The target was a glyoxalase-like domain-containing protein from Bacteroidota.

Target sequence: MENPRYSIQGMTMAITNMEKMLSFYSNVFDIQFEEKEMYNSKLYTGIWGGLNLLFCPAEIAQNTATQNRHQFDIIVSDIQKTIYLAIQHGGETIGDIFEDASSLSIGIYDPDKNSITFKQLKE

Starting minibinder sequence: NEPEELSPEEQQRIADLFADLAEEHFGVSGDFRVEAHRTPKGVVALATFEDDGEEVSLFAQVASDGDDLDEDIEALAEILLEKFAEYLARRAAQ

Backbone model:
């Protein structure tokens, strides 16, 4: 039996700069965001790597953190182009591309300073 | 507020310098296209070219105050050359 007892359906992100964060995620990951009204505020939903993604204003989420506590490792087909696109839309590199036997990888900050790892697998 | 794209002439200068360096160091002649943008911390560039029917990208970044764009352009071309050398080494290992 390969039916898991649970699955991860999605995630909610607490957002400080909604305009920049929507621009970054929509352009880097091709997410089509849909606006939703909840809690007398505008929230945004989309699909990110098969996950339901909700962007919620930080004050509504009661989140005062300045950086994420969880980081995503994201497989990309072209790390060089993905880095360029990320920076073009408000991201920032963390160090340089690291190469090991199996992959190329790099850390990136999104516009709210959440860290993400991009990884390109070697053939 | 928005990253500012370098002029077509400036982008072409990066491409030409990179192409000259690639030919000088590796004997390779190629059709390299370059996009580049100013950022709050410097200048970034993406060089693209075709190798065996596949598009290849090389990323370069320079931290600078923006006071000397000519220096930034030269540094970007040198970093692109380093990235090209790394690409060639990976290709040869396949």
């Amino acid at each position: 039996m390969e039916n898991p007892r649970y699955s991860i359906q999605g995630m909610t992100m607490a957002i400080t700069n909604m305009e920049k964060m929507l621009s970054f995620y929509s352009n880097v990951f091709d997410i089509q965001f849909e606006e939703k009204e909840m809690y007398n505020s505008k929230l945004y939903t989309g699909i990110w790597g098969g996950l339901n993604l909700l962007f919620c204003p930080a004050e509504i989420a009661q989140n005062t953190a300045t950086q994420n506590r969880h980081q995503f490792d994201i497989i990309v087909s072209d790390i060089q182009k993905t880095i360029y696109l990320a920076i073009q839309h408000g991201g920032e590199t963390i160090g340089d591309i690291f190469e090991d036997a199996s992959s190329l990888s790099i850390g990136i900050y999104d516009p709210d300073k959440n860290s993400i790892t991009f990884k390109q697998l070697k053939e | 507020n928005e990253p500012e794209e370098l002029s077509p002439e400036e982008q072409q200068r990066i491409a030409d310098l990179f192409a000259d360096l690639a030919e000088e160091h590796f004997g390779v002649s190629g059709d390299f296209r370059v996009e580049a943008h100013r950022t709050p911390k410097g200048v970034v560039a993406l060089a693209t070219f075709e190798d065996d029917g596949e598009e290849v990208s090389l990323f370069a970044q320079v931290a600078s105050d923006g006071d000397d764009l000519d220096e930034d352009i030269e540094a970007l071309a040198e970093i692109l050359l380093e990235k090209f050398a790394e690409y060639l080494a990976r290709r040869a290992a396949q």

All structures and effects described here were predicted computationally, and binding was never measured.

## Candidate 1: position 44

The starting design was the first parent, the best design so far against which a candidate was judged. The mutation was V to Y at position 44, in the binder's second strand, where the valine rested against the target's helical residues Y84 and I87.

The candidate was predicted to bind more weakly. Tyrosine reached the same target residues, but the binder's first strand lost contacts from E35 and A36 to target Y84 and from H37 to target Q88. The large ring probably crowded this strand away from the helix.

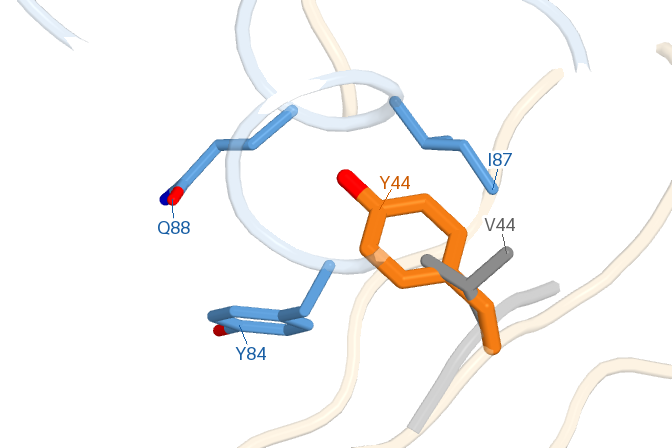
V to Y at position 44 near target Y84, I87 and Q88, with the old side chain in gray, the new one in orange and target residues in blue. Dashes in these pictures mark polar contacts in a single prediction; the discussion ignores those that don't recur across predictions.

## Candidate 2: positions 44 and 59

V to T at position 44 was combined with F to I at position 59. Binder F59, in the third strand, lay against target Q80, I83, Y84 and I87, sharing the last two with binder V44, and formed a backbone hydrogen bond with Q80.

Predicted binding was reduced. Threonine retained valine's contacts, but isoleucine fell short of target I87. Binder H37 gained packing against target Y84, while binder K41 lost its packing against target E92 and binder Q61 its hydrogen bond to target T93. Either a polar hydroxyl or a smaller side chain could have compromised this hydrophobic patch.

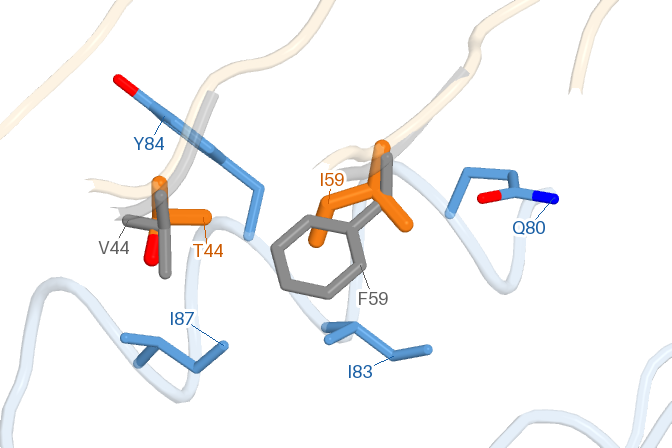
F to I at position 59 and V to T at position 44, with target Q80, I83, Y84 and I87.

## Candidate 3: position 61

The next mutation was Q to E at position 61, in the third strand, where the glutamine hydrogen-bonded to target T93.

This candidate scored below the parent. Glutamate only grazed target I87 and T93, and binder K41 no longer packed against target E92, although binder H37 gained packing against target Y84. A negative charge may have been unwelcome so close to the target's acidic E92.

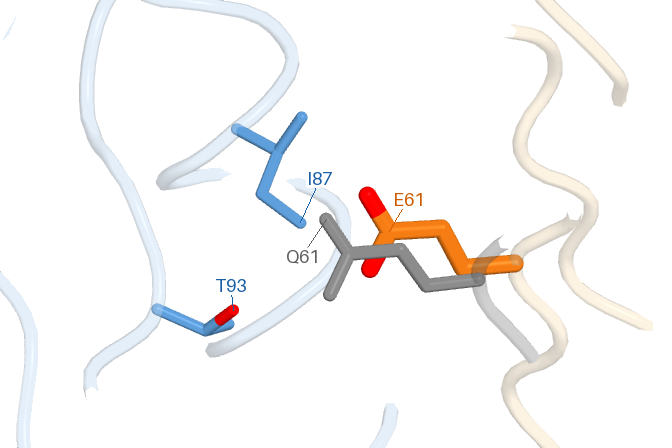
Q to E at position 61, with target I87 and T93.

## Candidate 4: position 57

Binder S57, also in the third strand, hydrogen-bonded to D78 in a target loop. The mutation here was S to N at position 57.

The candidate was predicted to bind more tightly and became the parent. Asparagine preserved the hydrogen bond and also reached target K81. Its greater length may have helped, although this added contact was only a tentative explanation.

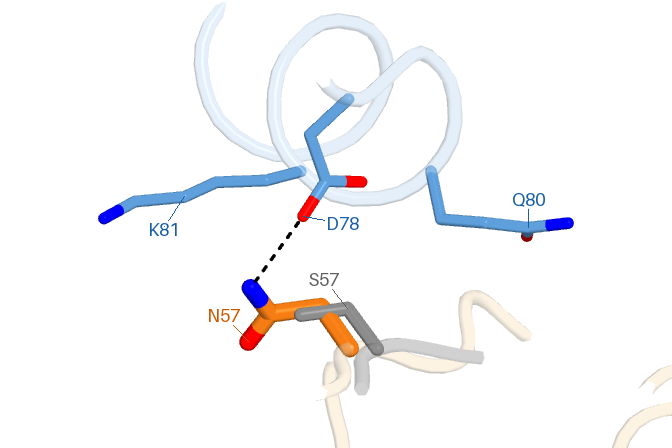
S to N at position 57, with target D78, Q80 and K81.

## Candidate 5: positions 35 and 36

E to Y at position 35 was paired with A to L at position 36. Both first-strand residues engaged target Y84, the glutamate by packing and the alanine through a backbone hydrogen bond.

Together they were expected to reduce affinity. Binder Y35 still lay against target Y84, but L36 lost the hydrogen bond, and a new one from binder K83 to target Q80 did not compensate. The added bulk may have shifted the strand, though neither mutation was tested alone.

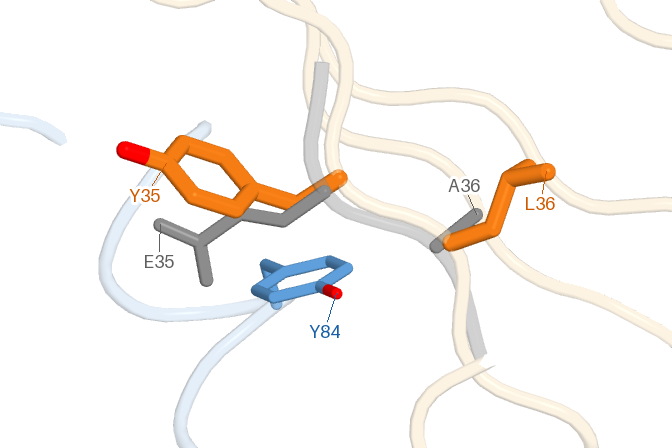
E to Y at position 35 and A to L at position 36, with target Y84.

## Candidate 6: position 41

In a binder loop, K41 lay against target E92 and formed a salt bridge with it. This candidate carried K to R at position 41.

Predicted binding was essentially unchanged, and the parent was retained. Arginine reproduced both interactions, suggesting that either long, positively charged side chain could serve.

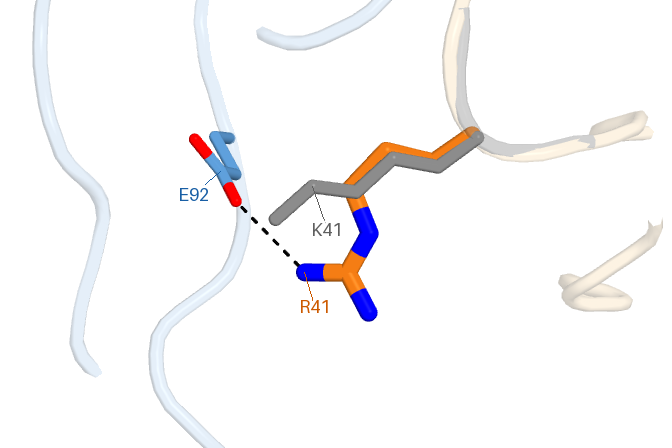
K to R at position 41, with target E92.

## Candidate 7: position 61

Q to E at position 61 was tried again, now in the parent containing N57, whose Q61 still hydrogen-bonded to target T93.

Once more, predicted binding was weaker. This time glutamate kept the hydrogen bond, so loss of that bond could not explain both results. An unfavorable charge near the target's acidic residues fitted them better.

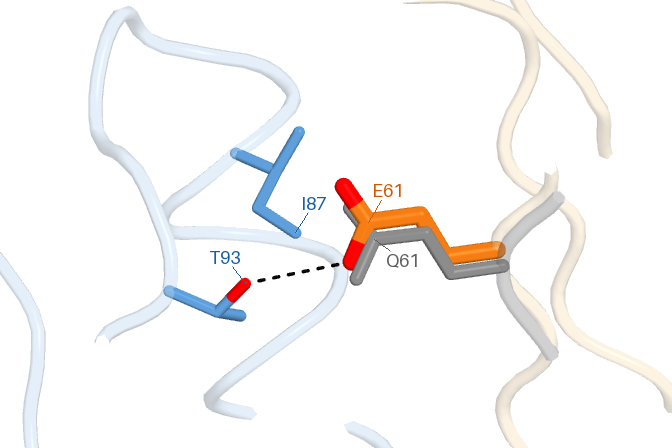
Q to E at position 61, with target I87 and T93.

## Candidate 8: positions 37 and 41

H to L at position 37 was introduced with K to R at position 41. Binder H37, in the first strand, hydrogen-bonded to target Y84 and touched Q88, while binder K41 paired with target E92.

Predicted binding was improved, and both mutations passed into the new parent. Leucine gave up the hydrogen bond but packed against both Y84 and Q88, arginine maintained the salt bridge, and binder L46 regained a contact with target Q80. Because arginine alone had made no difference in the same parent, leucine was the likely source of the gain. Nonpolar contact with the tyrosine ring was apparently worth more than the hydrogen bond.

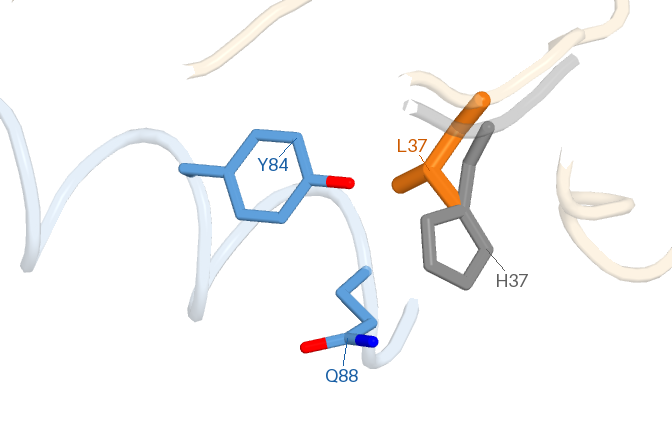
H to L at position 37, with target Y84 and Q88.

## Candidate 9: position 91

The mutation R to K at position 91 altered a residue in the binder's second helix that had no persistent contact with the target.

The candidate scored level with the parent and was not adopted. Lysine made no lasting contact either, consistent with a conservative exchange outside the interface.

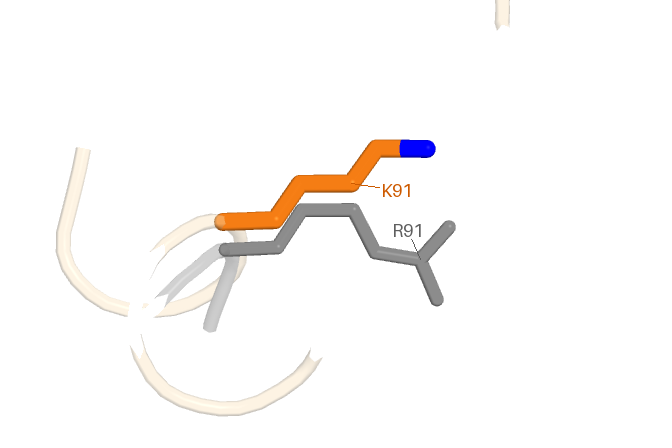
R to K at position 91, with no target residue near enough to be drawn.

## Candidate 10: positions 35 and 59

This candidate combined E to W at position 35 with F to V at position 59. Binder E35 touched target Y84, and binder F59 spanned target Q80, I83, Y84 and I87.

It was predicted to bind more weakly than the parent. Tryptophan maintained contact with Y84, whereas valine kept its interactions with Q80 and I83 but reached neither Y84 nor I87. Binder L46 also lost contact with target Q80 and K81. Valine was plausibly too small to fill the site, although tryptophan may have contributed.

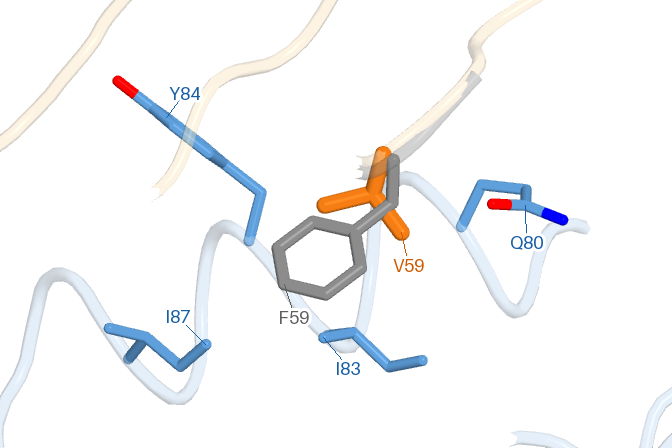
F to V at position 59, with target Q80, I83, Y84 and I87.

## Candidate 11: position 59

F to Y at position 59 added only a hydroxyl to the ring lying across target Q80, I83, Y84 and I87.

The mutation was expected to reduce affinity. Tyrosine lost contact with I87, although binder Q61 gained a hydrogen bond to target D96. The hydroxyl may have been hard to accommodate among nonpolar side chains, shifting the ring. As an isolated change, it indicated that aromatic character alone was insufficient here.

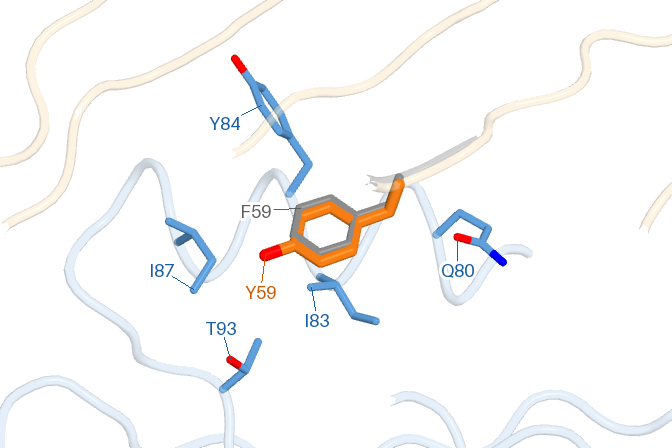
F to Y at position 59, with target Q80, I83, Y84, I87 and T93.

## Candidate 12: position 83

Binder K83, in the second helix, only brushed target Q80 and I97. The mutation was K to R at position 83.

Predicted binding was about the same, so the parent stood. Arginine made marginal contact with Q80 alone, and this peripheral position seemed indifferent to the exchange.

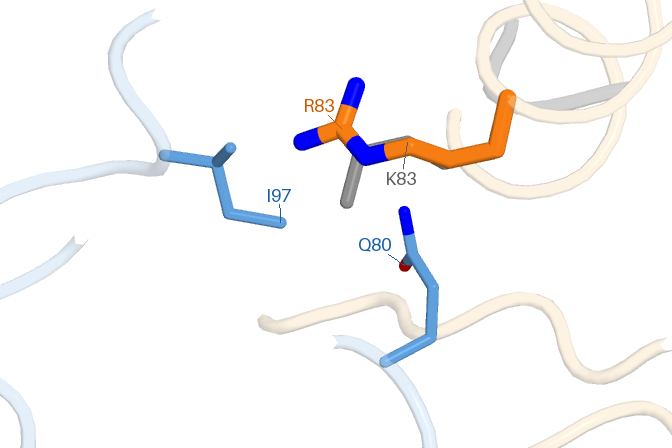
K to R at position 83, with target Q80 and I97.

## Candidate 13: positions 44 and 59

V to T at position 44 returned, this time with F to M at position 59. Both original residues touched target Y84 and I87, and the phenylalanine also covered Q80 and I83.

The candidate scored far below the parent. Threonine held its contacts, but methionine lost Y84 and I87. Binder L37 now reached target I87, yet binder L46 left target Q80, and the salt bridge between binder R90 and target E99 disappeared. Flexible methionine was probably a poor substitute for a broad, rigid ring, though threonine's share of the loss remained unresolved.

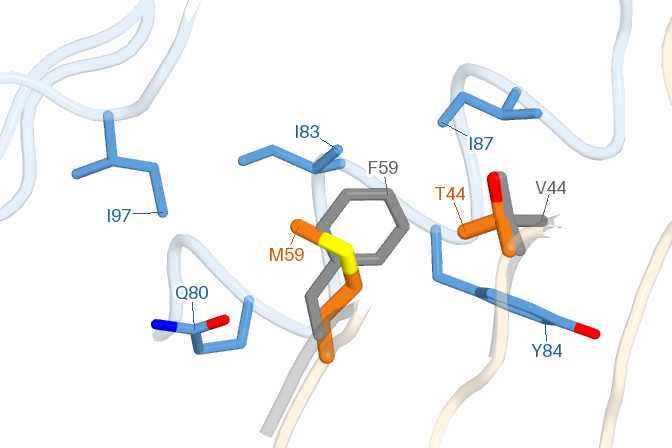
F to M at position 59 and V to T at position 44, with target Q80, I83, Y84, I87 and I97.

## Candidate 14: positions 31 and 35

D to S at position 31 accompanied E to R at position 35. Binder D31 sat in a loop without steady target contact, and binder E35 leaned on target Y84.

No appreciable change in affinity was predicted, and neither mutation was kept. Serine made no steady contact, while arginine still touched Y84. Tolerance of the charge reversal suggested that this contact relied on the side chain's aliphatic stem.

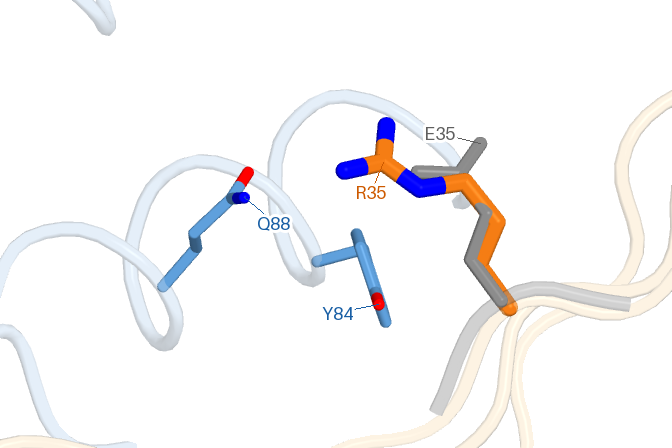
E to R at position 35, with target Y84 and Q88.

## Candidate 15: positions 54 and 57

E to S at position 54 was combined with the reversion N to S at position 57. Binder E54, in the third strand, had no stable target contact, whereas N57 hydrogen-bonded to target D78 and touched K81.

The candidate scored about the same as the parent, which was retained. S54 made no stable contact, and S57 kept the hydrogen bond but lost K81. That contact was thus apparently dispensable here. Asparagine's earlier advantage may have depended on context or been offset by the mutation at 54, and the contacts did not settle which.

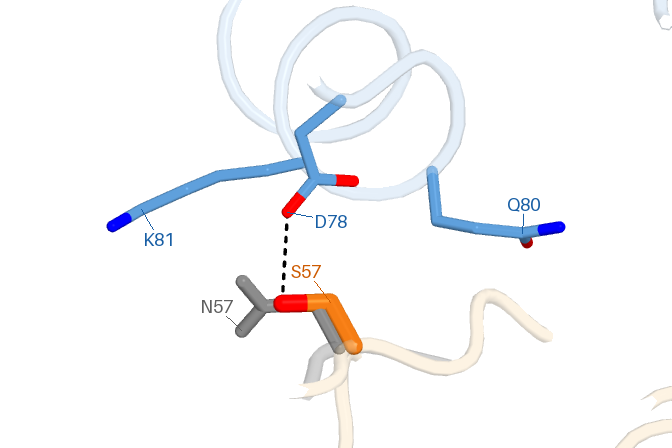
N to S at position 57, with target D78, Q80 and K81.

## Candidate 16: positions 46 and 55

The mutations were L to F at position 46 and E to D at position 55. Binder L46, in the second strand, nestled among target Q80, K81 and Y84, and binder E55, in the third, formed a salt bridge with K81.

Predicted binding was much weaker. The candidate could not be placed reliably on the target, so no new contacts could be assigned. Phenylalanine may have been too bulky, or aspartate too short for the salt bridge, and the two effects could not be separated.

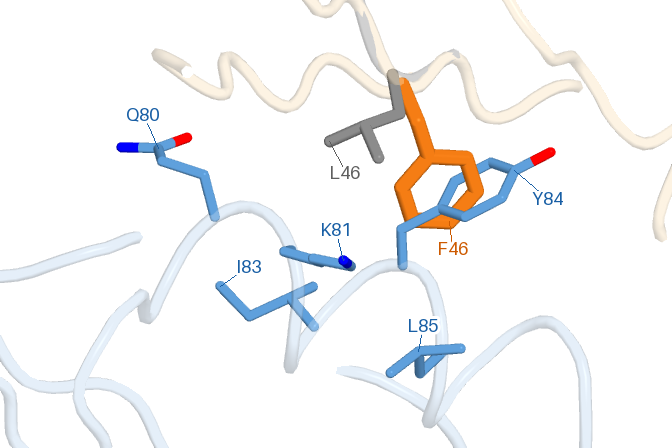
L to F at position 46, with the candidate superimposed on the parent's pose beside target Q80, K81, I83, Y84 and L85.

## Candidate 17: positions 36 and 58

A to S at position 36 was paired with L to V at position 58. Binder A36 formed a backbone hydrogen bond with target Y84, and binder L58, in the third strand, only skimmed target Q80.

Predicted binding was effectively unchanged, and the parent was kept. Both interactions persisted, while binder L37 gained contact with target I87 and binder R41 hydrogen-bonded to the backbone of target T93. These additions brought no evident benefit, but serine, unlike leucine, appeared small enough to preserve the bond at position 36.

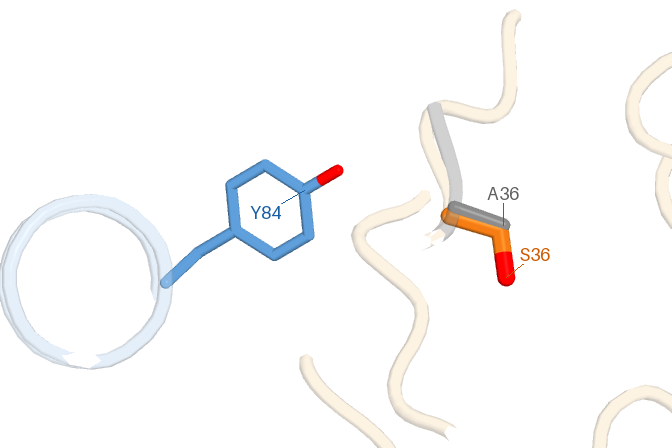
A to S at position 36, with target Y84.

## The resulting design

The best design was candidate 8, which carried H to L at position 37, K to R at position 41 and S to N at position 57. It was predicted to bind far more tightly than the starting design, with a confidently modelled interface.

Final sequence: NEPEELSPEEQQRIADLFADLAEEHFGVSGDFRVEALRTPRGVVALATFEDDGEEVNLFAQVASDGDDLDEDIEALAEILLEKFAEYLARRAAQ

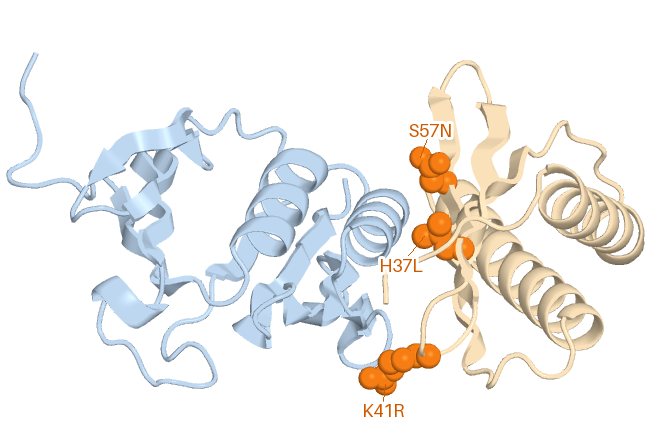
The final complex, with the target in pale blue, the binder in pale orange and side chains differing from the start as orange spheres.

The predictions favored a binder sheet that covered the target helix from Q80 to Q88 with closely fitting nonpolar side chains. Phenylalanine at binder position 59 spanned target Q80, I83, Y84 and I87, and every candidate replacing it lost that position's contact with I87 and scored lower. Around it, the favored residues were valine at 44, leucine at 46 and leucine rather than histidine at 37. Alanine or serine at 36 preserved the backbone hydrogen bond to target Y84, and position 35 accepted either charge.

At the polar rim, the predictions favored lysine or arginine at binder position 41 for target E92, neutral glutamine at 61 for target T93, and asparagine at 57 for target D78, with serine sufficient in one context. Salt bridges from binder E55 to target K81 and from binder R90 to target E99 completed the rim, though neither was tested in isolation. The clearest changes to avoid were tyrosine at 44 or 59 and glutamate at 61. Evidence from paired mutations also argued against smaller or more flexible residues at 59, added bulk at 35 and 36, and phenylalanine at 46 combined with aspartate at 55.